Side-chain choices for a minibinder against serine acetyltransferase

This site on serine acetyltransferase from Flavobacteriaceae poses a problem of mixed chemistry. Its helices display aliphatic and aromatic side chains among lysines and an arginine, so a binder has to cover greasy surface while accommodating the positive charges beside it.

Target sequence: MTINTFKPIKSKKDLIYYIDKDKKQLNIHSRSFFSELFFPNNILKFQITLRKLEYYHNNERNFIRLIKKTLVLFKYRRLSEKLSFSIPVNTVGPGLSIAHYGPIIINTKTKIGANCRIHVGVNIGEVNGLAPVIGDNCYIGPGAKIFGNIKIGNNVKIGANAVVNKSFNQNNISIAGIPSKIIKNNN

Starting minibinder, 66 residues: SEFENQDFPDDNAVAAMIKAVKEGLAAGSFTDAQINLIKSVLMKNFGFDQEEAEAAFEFLKELFSQ

Co-folded model of the target and the binder:
Amino acid sequence: MTINTFKPIKSKKDLIYYIDKDKKQLNIHSRSFFSELFFPNNILKFQITLRKLEYYHNNERNFIRLIKKTLVLFKYRRLSEKLSFSIPVNTVGPGLSIAHYGPIIINTKTKIGANCRIHVGVNIGEVNGLAPVIGDNCYIGPGAKIFGNIKIGNNVKIGANAVVNKSFNQNNISIAGIPSKIIKNNN
Amino acid sequence: SEFENQDFPDDNAVAAMIKAVKEGLAAGSFTDAQINLIKSVLMKNFGFDQEEAEAAFEFLKELFSQ
């Protein structure tokens, strides 16, 4: 069973850690004024906004913070619509790498580990109130459909347009197909 | 670092914005100074562009009208 080991964002230290890991996995460090002007990175803006929303979601305590949370939520919803993302708070660990804008739809009960890369067209859904748990260091290929009460191991590569409707607890594998099967051991 | 502090809106700035919204609603109109303060907080402290700041201002007016 793959176990999500990341700590939810509860402190400013947690928030900085998540943002730094996200930037690192996106292969982005400090950005200059000219980089932001000519090549705005709306995926990075979305991920930073998501992490801020997670912080306020996990720490709501007073009226001023409620206003801050509401304004961050406003920005999060506008970026989500602009980029076609439905990625809820507290579903994806640190070091998230979103590959491209375009529809990504993740059920609120999903748990995805650290350092995962998610491509466009990915749908992760629940069946009978239960959603997938996906390990660390996974690659989720474009168009993959992953659903139900299933567990995916660590270092798993999920192929383009794969339909994943059963568990693959083994680490270091590639899976693909409709329905998915193990196609390679990457160890 | 200074970048990290700019990512967390100051509670005093948010409180001043809320006060300006409430005062304008109570008076039935907003002064230019109130509008500038509200939009400045939204744009500088929350990173909104002009259109987003205008929409957020309308949201705040609705929120505090109830």

Nothing here comes from an experiment: the structures and the effects on binding are all a model's predictions. Each step makes one substitution in the binder and is compared with the baseline, the best design up to that point.

1. What does aspartate 7 to glutamate do, given that Asp7 rests against target Lys52 and forms a salt bridge with it? Prediction: Expected affinity is about the same, and the baseline stays. Glu7 still touches the lysine but loses the bridge, which suggests that this ion pair contributes little.

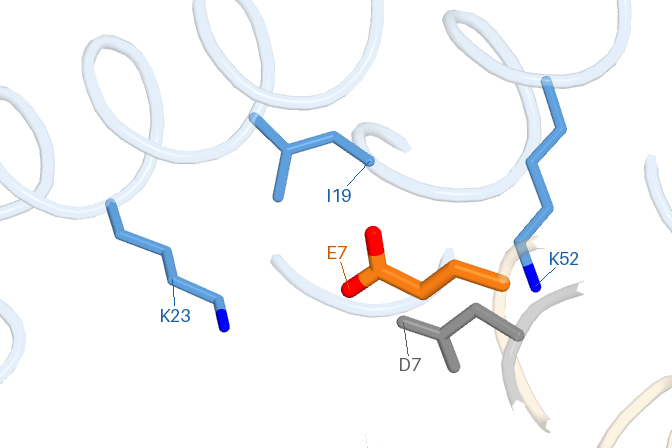
Aspartate 7 to glutamate, with the old side chain in gray, the new one in orange, and target Ile19, Lys23 and Lys52 in blue. Throughout, dashed lines are the polar contacts of just the one model drawn; the discussion ignores those that don't recur across predictions.

2. How does aspartate 11 to glutamine fare in helix 2, where Asp11 touches target Ile64 and pairs with target Lys68? Prediction: The variant is predicted to bind worse and is set aside. It cannot be placed reliably on the target, so loss of the charge pair is only a plausible cause.

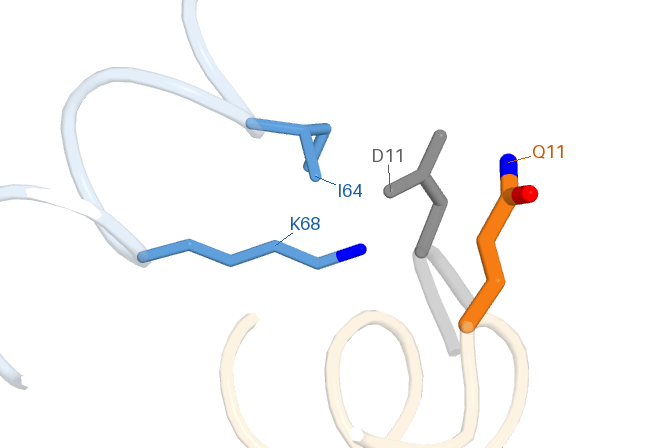
Aspartate 11 to glutamine, beside target Ile64 and Lys68.

3. What follows from asparagine 45 to glutamine, at a helix 3 position with no lasting target contact? Prediction: The substitution is expected to enhance affinity and joins the baseline. Gln45 makes no stable contact either, and binder Glu52 loses its salt bridge to target Lys75, so the contacts do not explain the gain.

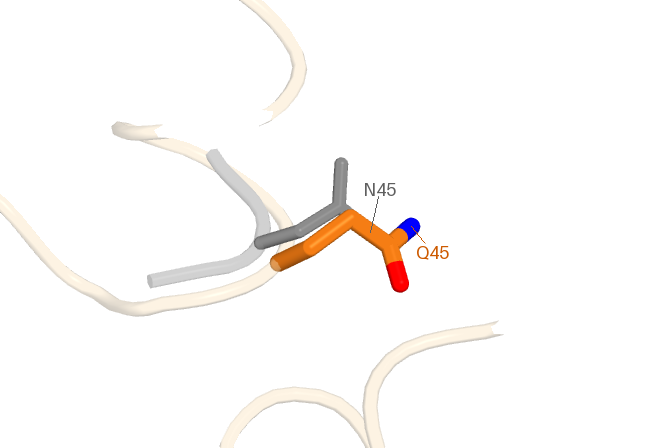
Asparagine 45 to glutamine, with no target residue near enough to draw.

4. What happens with phenylalanine 48 to leucine, in a loop where the ring lies against target Leu71, Phe74 and Lys75? Prediction: Predicted affinity falls sharply, and Phe48 stays. Leu48 reaches only the lysine. Binder Ile18 and Leu60 also lose hydrophobic contacts, although binder Glu52 now touches target Arg78. The broad ring probably spans a patch that leucine cannot cover.

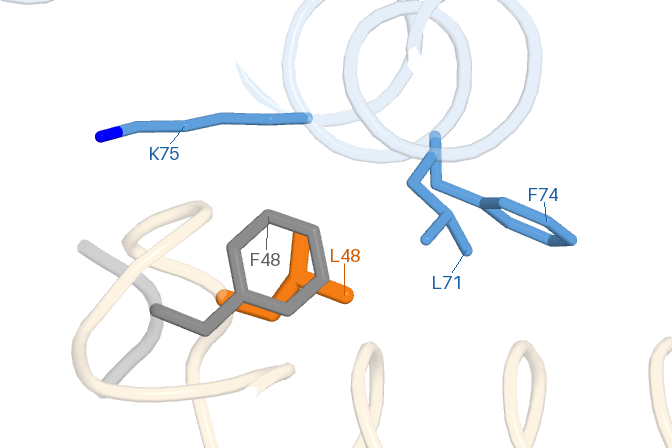
Phenylalanine 48 to leucine, with target Leu71, Phe74 and Lys75.

5. What about aspartate 11 to tryptophan, replacing the acid that meets target Ile64 and Lys68? Prediction: This is predicted to be severely damaging and is not kept. No dependable bound arrangement emerges. The indole cannot form the salt bridge and may also be too bulky for the space.

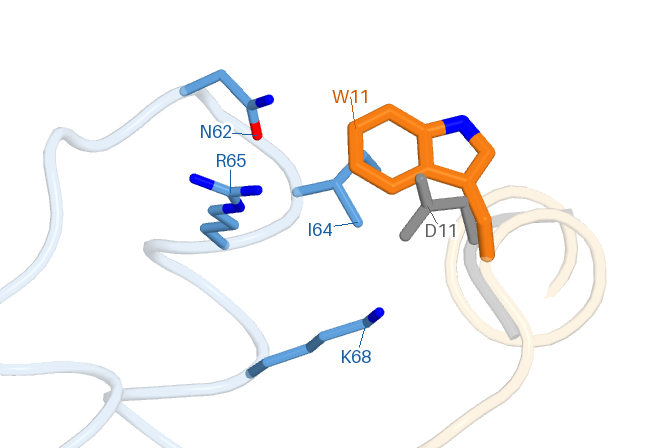
Aspartate 11 to tryptophan, near target Asn62, Ile64, Arg65 and Lys68.

6. How does the design respond to alanine 55 to leucine in helix 4, where the methyl group touches target Phe74? Prediction: The substitution is expected to reduce affinity, so Ala55 remains. Leu55 meets the same ring and binder Glu52 regains its bridge to target Lys75, but binder Asp7, Val14 and Ile18 each lose a contact. The extra bulk may shift how the binder sits.

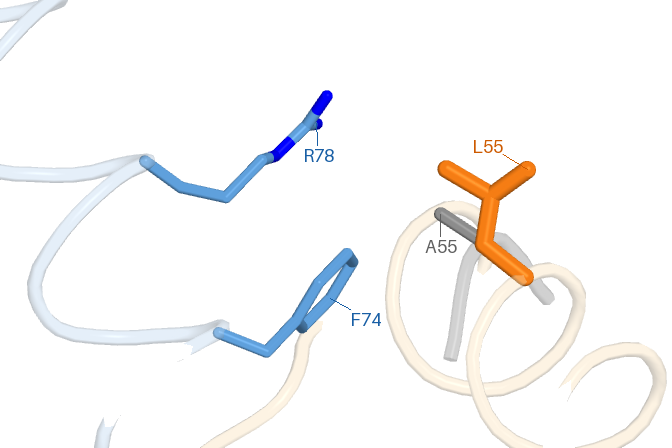
Alanine 55 to leucine, beside target Phe74 and Arg78.

7. What is the effect of isoleucine 18 to leucine, where helix 2 leans on target Phe63 and Ile67? Prediction: Modelled affinity falls, leaving the baseline unchanged. Leu18 keeps only the Ile67 contact. Binder Val14 and Phe64 part from target Ile67, and binder Phe59 from target Phe74. Since the two side chains are isomers, the position of the branch seems to matter.

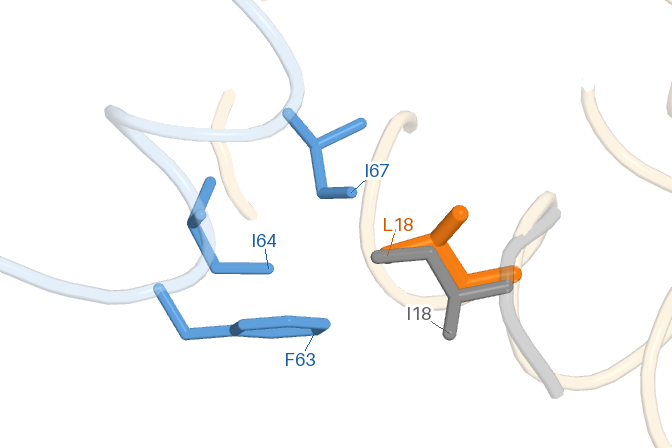
Isoleucine 18 to leucine, with target Phe63, Ile64 and Ile67.

8. What comes of valine 14 to isoleucine, at a position nestled among target Ile64, Ile67 and Lys68? Prediction: This design is predicted to bind worse, and Val14 is retained. Ile14 loses touch with target Ile67, and binder Ile18 and Phe59 each lose an aromatic partner, while binder Phe8 and Glu52 gain contacts. One added carbon may be enough to disturb a close fit.

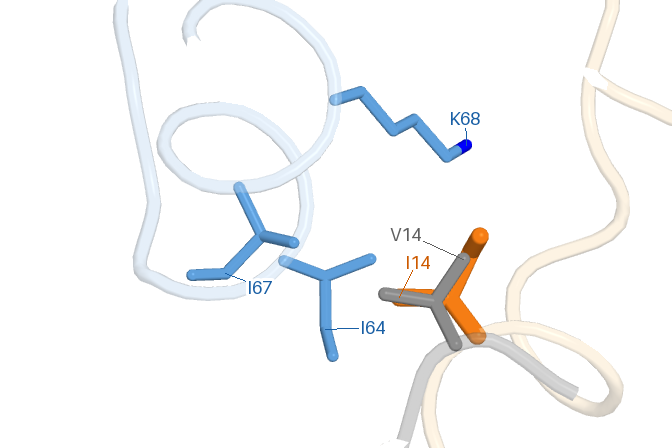
Valine 14 to isoleucine, among target Ile64, Ile67 and Lys68.

9. What does glutamate 54 to aspartate do, at a helix 4 position with no consistent partner on the target? Prediction: It is predicted to be advantageous and is carried forward. Asp54 likewise has no regular partner, so the contacts leave the reason open.

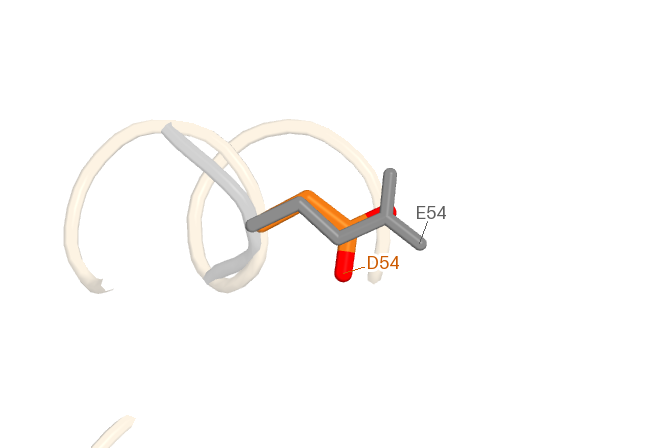
Glutamate 54 to aspartate, with no target residue within drawing range.

10. How does aspartate 7 to glutamate fare on this baseline, where Asp7 only grazes target Lys52? Prediction: The substitution is predicted to be tolerated, with no clear change, and is not adopted. Glu7 also just brushes the lysine, so lengthening the acid appears to add nothing.

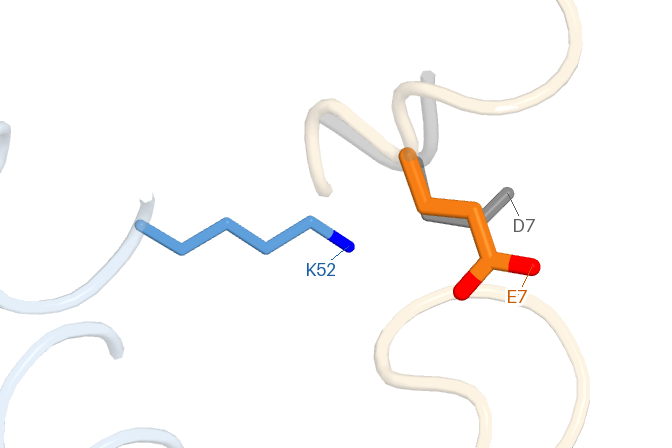
Aspartate 7 to glutamate, next to target Lys52.

11. What happens with aspartate 11 to methionine, where the aspartate lies on target Ile64 and bridges to target Lys68? Prediction: The variant is predicted to bind far worse, so Asp11 stays. Its placement on the target is uncertain. Polar, aromatic and flexible nonpolar replacements all lack the negative charge, which points to the Lys68 salt bridge as the likely common loss.

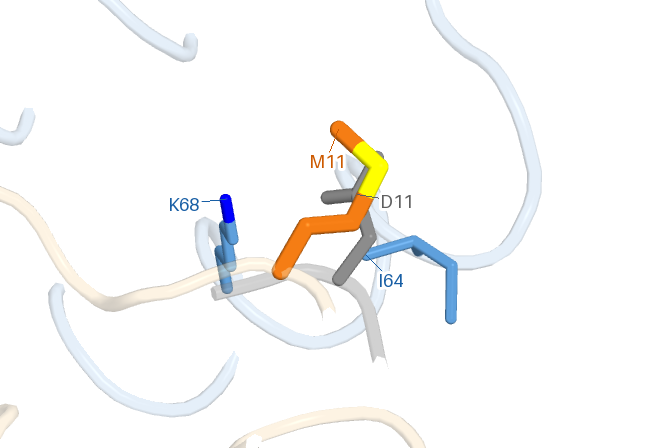
Aspartate 11 to methionine, beside target Ile64 and Lys68.

12. What results from phenylalanine 46 to valine in helix 3, where the ring covers target Lys68 and Leu71? Prediction: The substitution is expected to reduce affinity greatly and is dropped. Val46 touches only Leu71, while binder Phe59 loses target Phe74 and binder Leu60 loses target Leu71. Valine is probably too short to reach the lysine's hydrocarbon stem and support the surrounding packing.

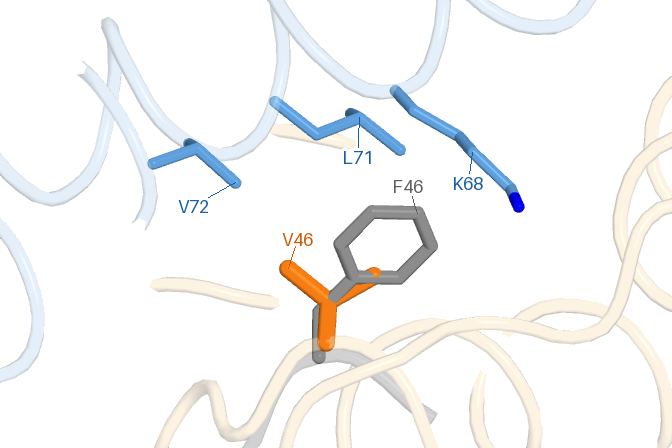
Phenylalanine 46 to valine, with target Lys68, Leu71 and Val72.

13. What about proline 9 to aspartate, in a loop where Pro9 rests on target Lys68 and hydrogen-bonds to it through the backbone? Prediction: Computed affinity falls, and the baseline keeps Pro9. Asp9 trades both interactions for a hydrogen bond and packing with target Tyr55. Binder Phe46 gains target Val72, but binder Val14 and Phe59 each lose a contact. The new interactions apparently do not repay these losses.

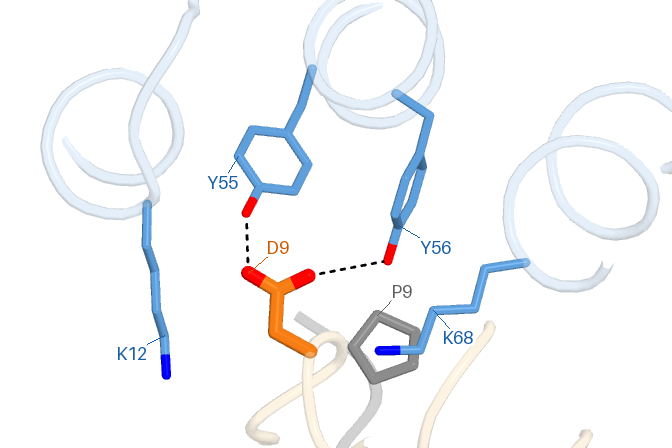
Proline 9 to aspartate, with the old binder overlaid on the new pose, near target Lys12, Tyr55, Tyr56 and Lys68.

14. What follows from aspartate 7 to leucine, replacing the acid that skims target Lys52? Prediction: The design is predicted to bind better and becomes the baseline. Leu7 settles against target Ile19 and Lys52. A lysine offers a nonpolar stem as well as a charge, and together with the isoleucine it probably forms a surface better suited to leucine than to either acid.

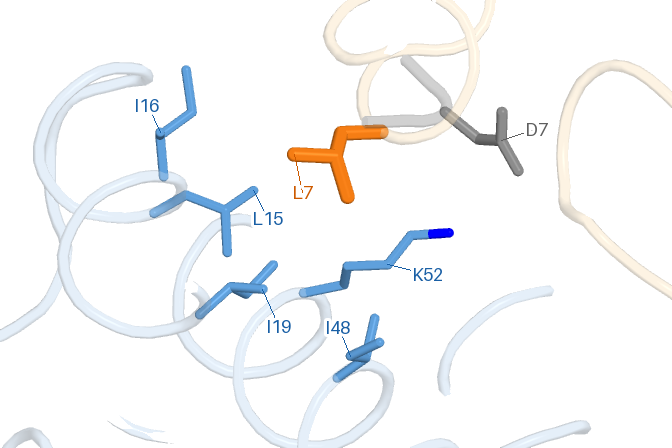
Aspartate 7 to leucine, among target Leu15, Ile16, Ile19, Ile48 and Lys52.

15. How does phenylalanine 59 to leucine fare in helix 4, where the ring contacts target Thr70 and Phe74? Prediction: Predicted affinity holds about level, and the baseline is unchanged. Leu59 gives up the threonine but still meets target Phe74, suggesting that a nonpolar side chain can serve here without being aromatic.

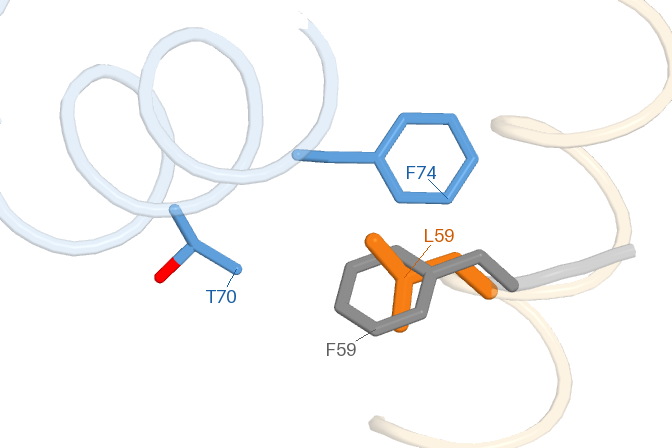
Phenylalanine 59 to leucine, beside target Thr70 and Phe74.

16. What does proline 9 to glutamate do, given the proline's packing and backbone hydrogen bond with target Lys68? Prediction: It is predicted to be damaging and is left out. Glu9 keeps both interactions and adds a salt bridge to target Lys52 and a hydrogen bond to target Tyr56. Other contacts form too, though binder Phe59 loses target Phe74. The contacts alone do not explain the result; both acids may lack a loop rigidity that proline supplies.

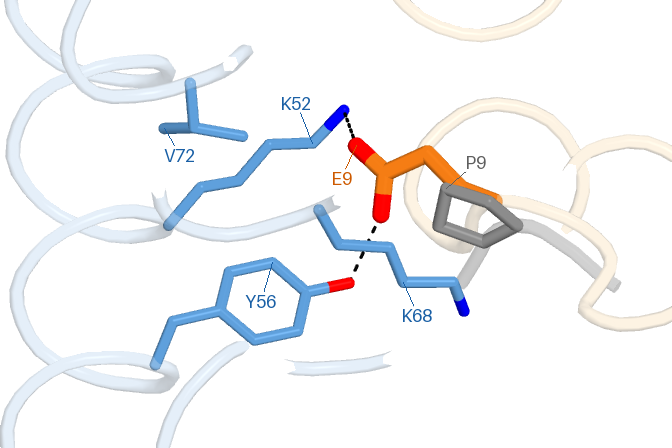
Proline 9 to glutamate, with target Lys52, Tyr56, Lys68 and Val72.

17. What is the effect of glutamate 52 to glutamine in helix 4, where binder Glu52 forms a salt bridge with target Lys75 in the current baseline? Prediction: Expected affinity falls steeply, so the glutamate stays. Gln52 makes only glancing contact with target Phe74 and Arg78. With size nearly unchanged, the lost charge is the likely cause. The baseline lacks this particular bridge after step 3, so broader attraction to target Lys75 and Arg78 may be what counts.

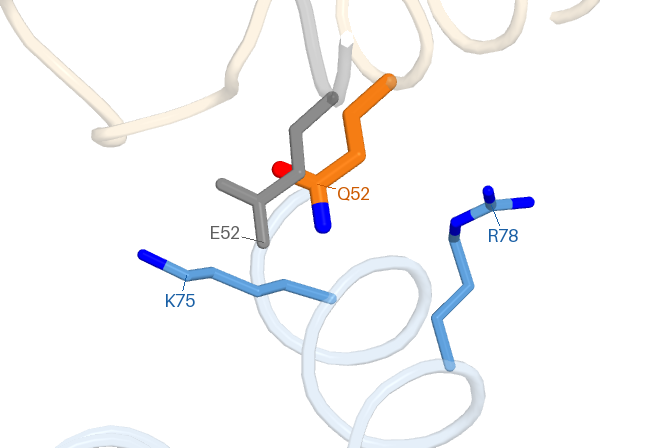
Glutamate 52 to glutamine, near target Lys75 and Arg78.

The best design overall combines asparagine 45 to glutamine, glutamate 54 to aspartate and aspartate 7 to leucine. It is predicted to bind far better than the start, and its interface is modelled with confidence.

Final sequence: SEFENQLFPDDNAVAAMIKAVKEGLAAGSFTDAQINLIKSVLMKQFGFDQEEADAAFEFLKELFSQ

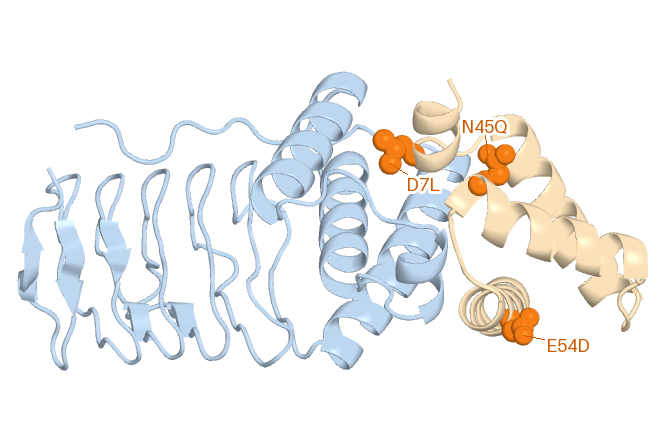
The whole final complex, with the target in pale blue, the binder in pale orange and the side chains that differ from the start as orange spheres.

What does this target want from a binder? The predictions favor a closely fitted hydrophobic face with acids at particular points. Binder Phe46 and Phe48 cover target Leu71 and the neighboring lysines, and the smaller replacements tried carry large predicted costs. Binder Val14, Ile18 and Ala55 are favored at their existing size and shape, whereas position 59 accepts phenylalanine or leucine.

The favored acids are binder Asp11, facing target Lys68, and binder Glu52, near target Lys75 and Arg78. A nearby lysine does not always call for an acid, however: the predictions prefer leucine at binder position 7 and proline at position 9. They also favor binder Gln45 and Asp54, for reasons the contacts do not reveal. They argue against neutralizing binder positions 11 and 52, trimming the rings at 46 and 48, enlarging the small residues at 14 and 55, and assuming that extra contacts alone make a better design.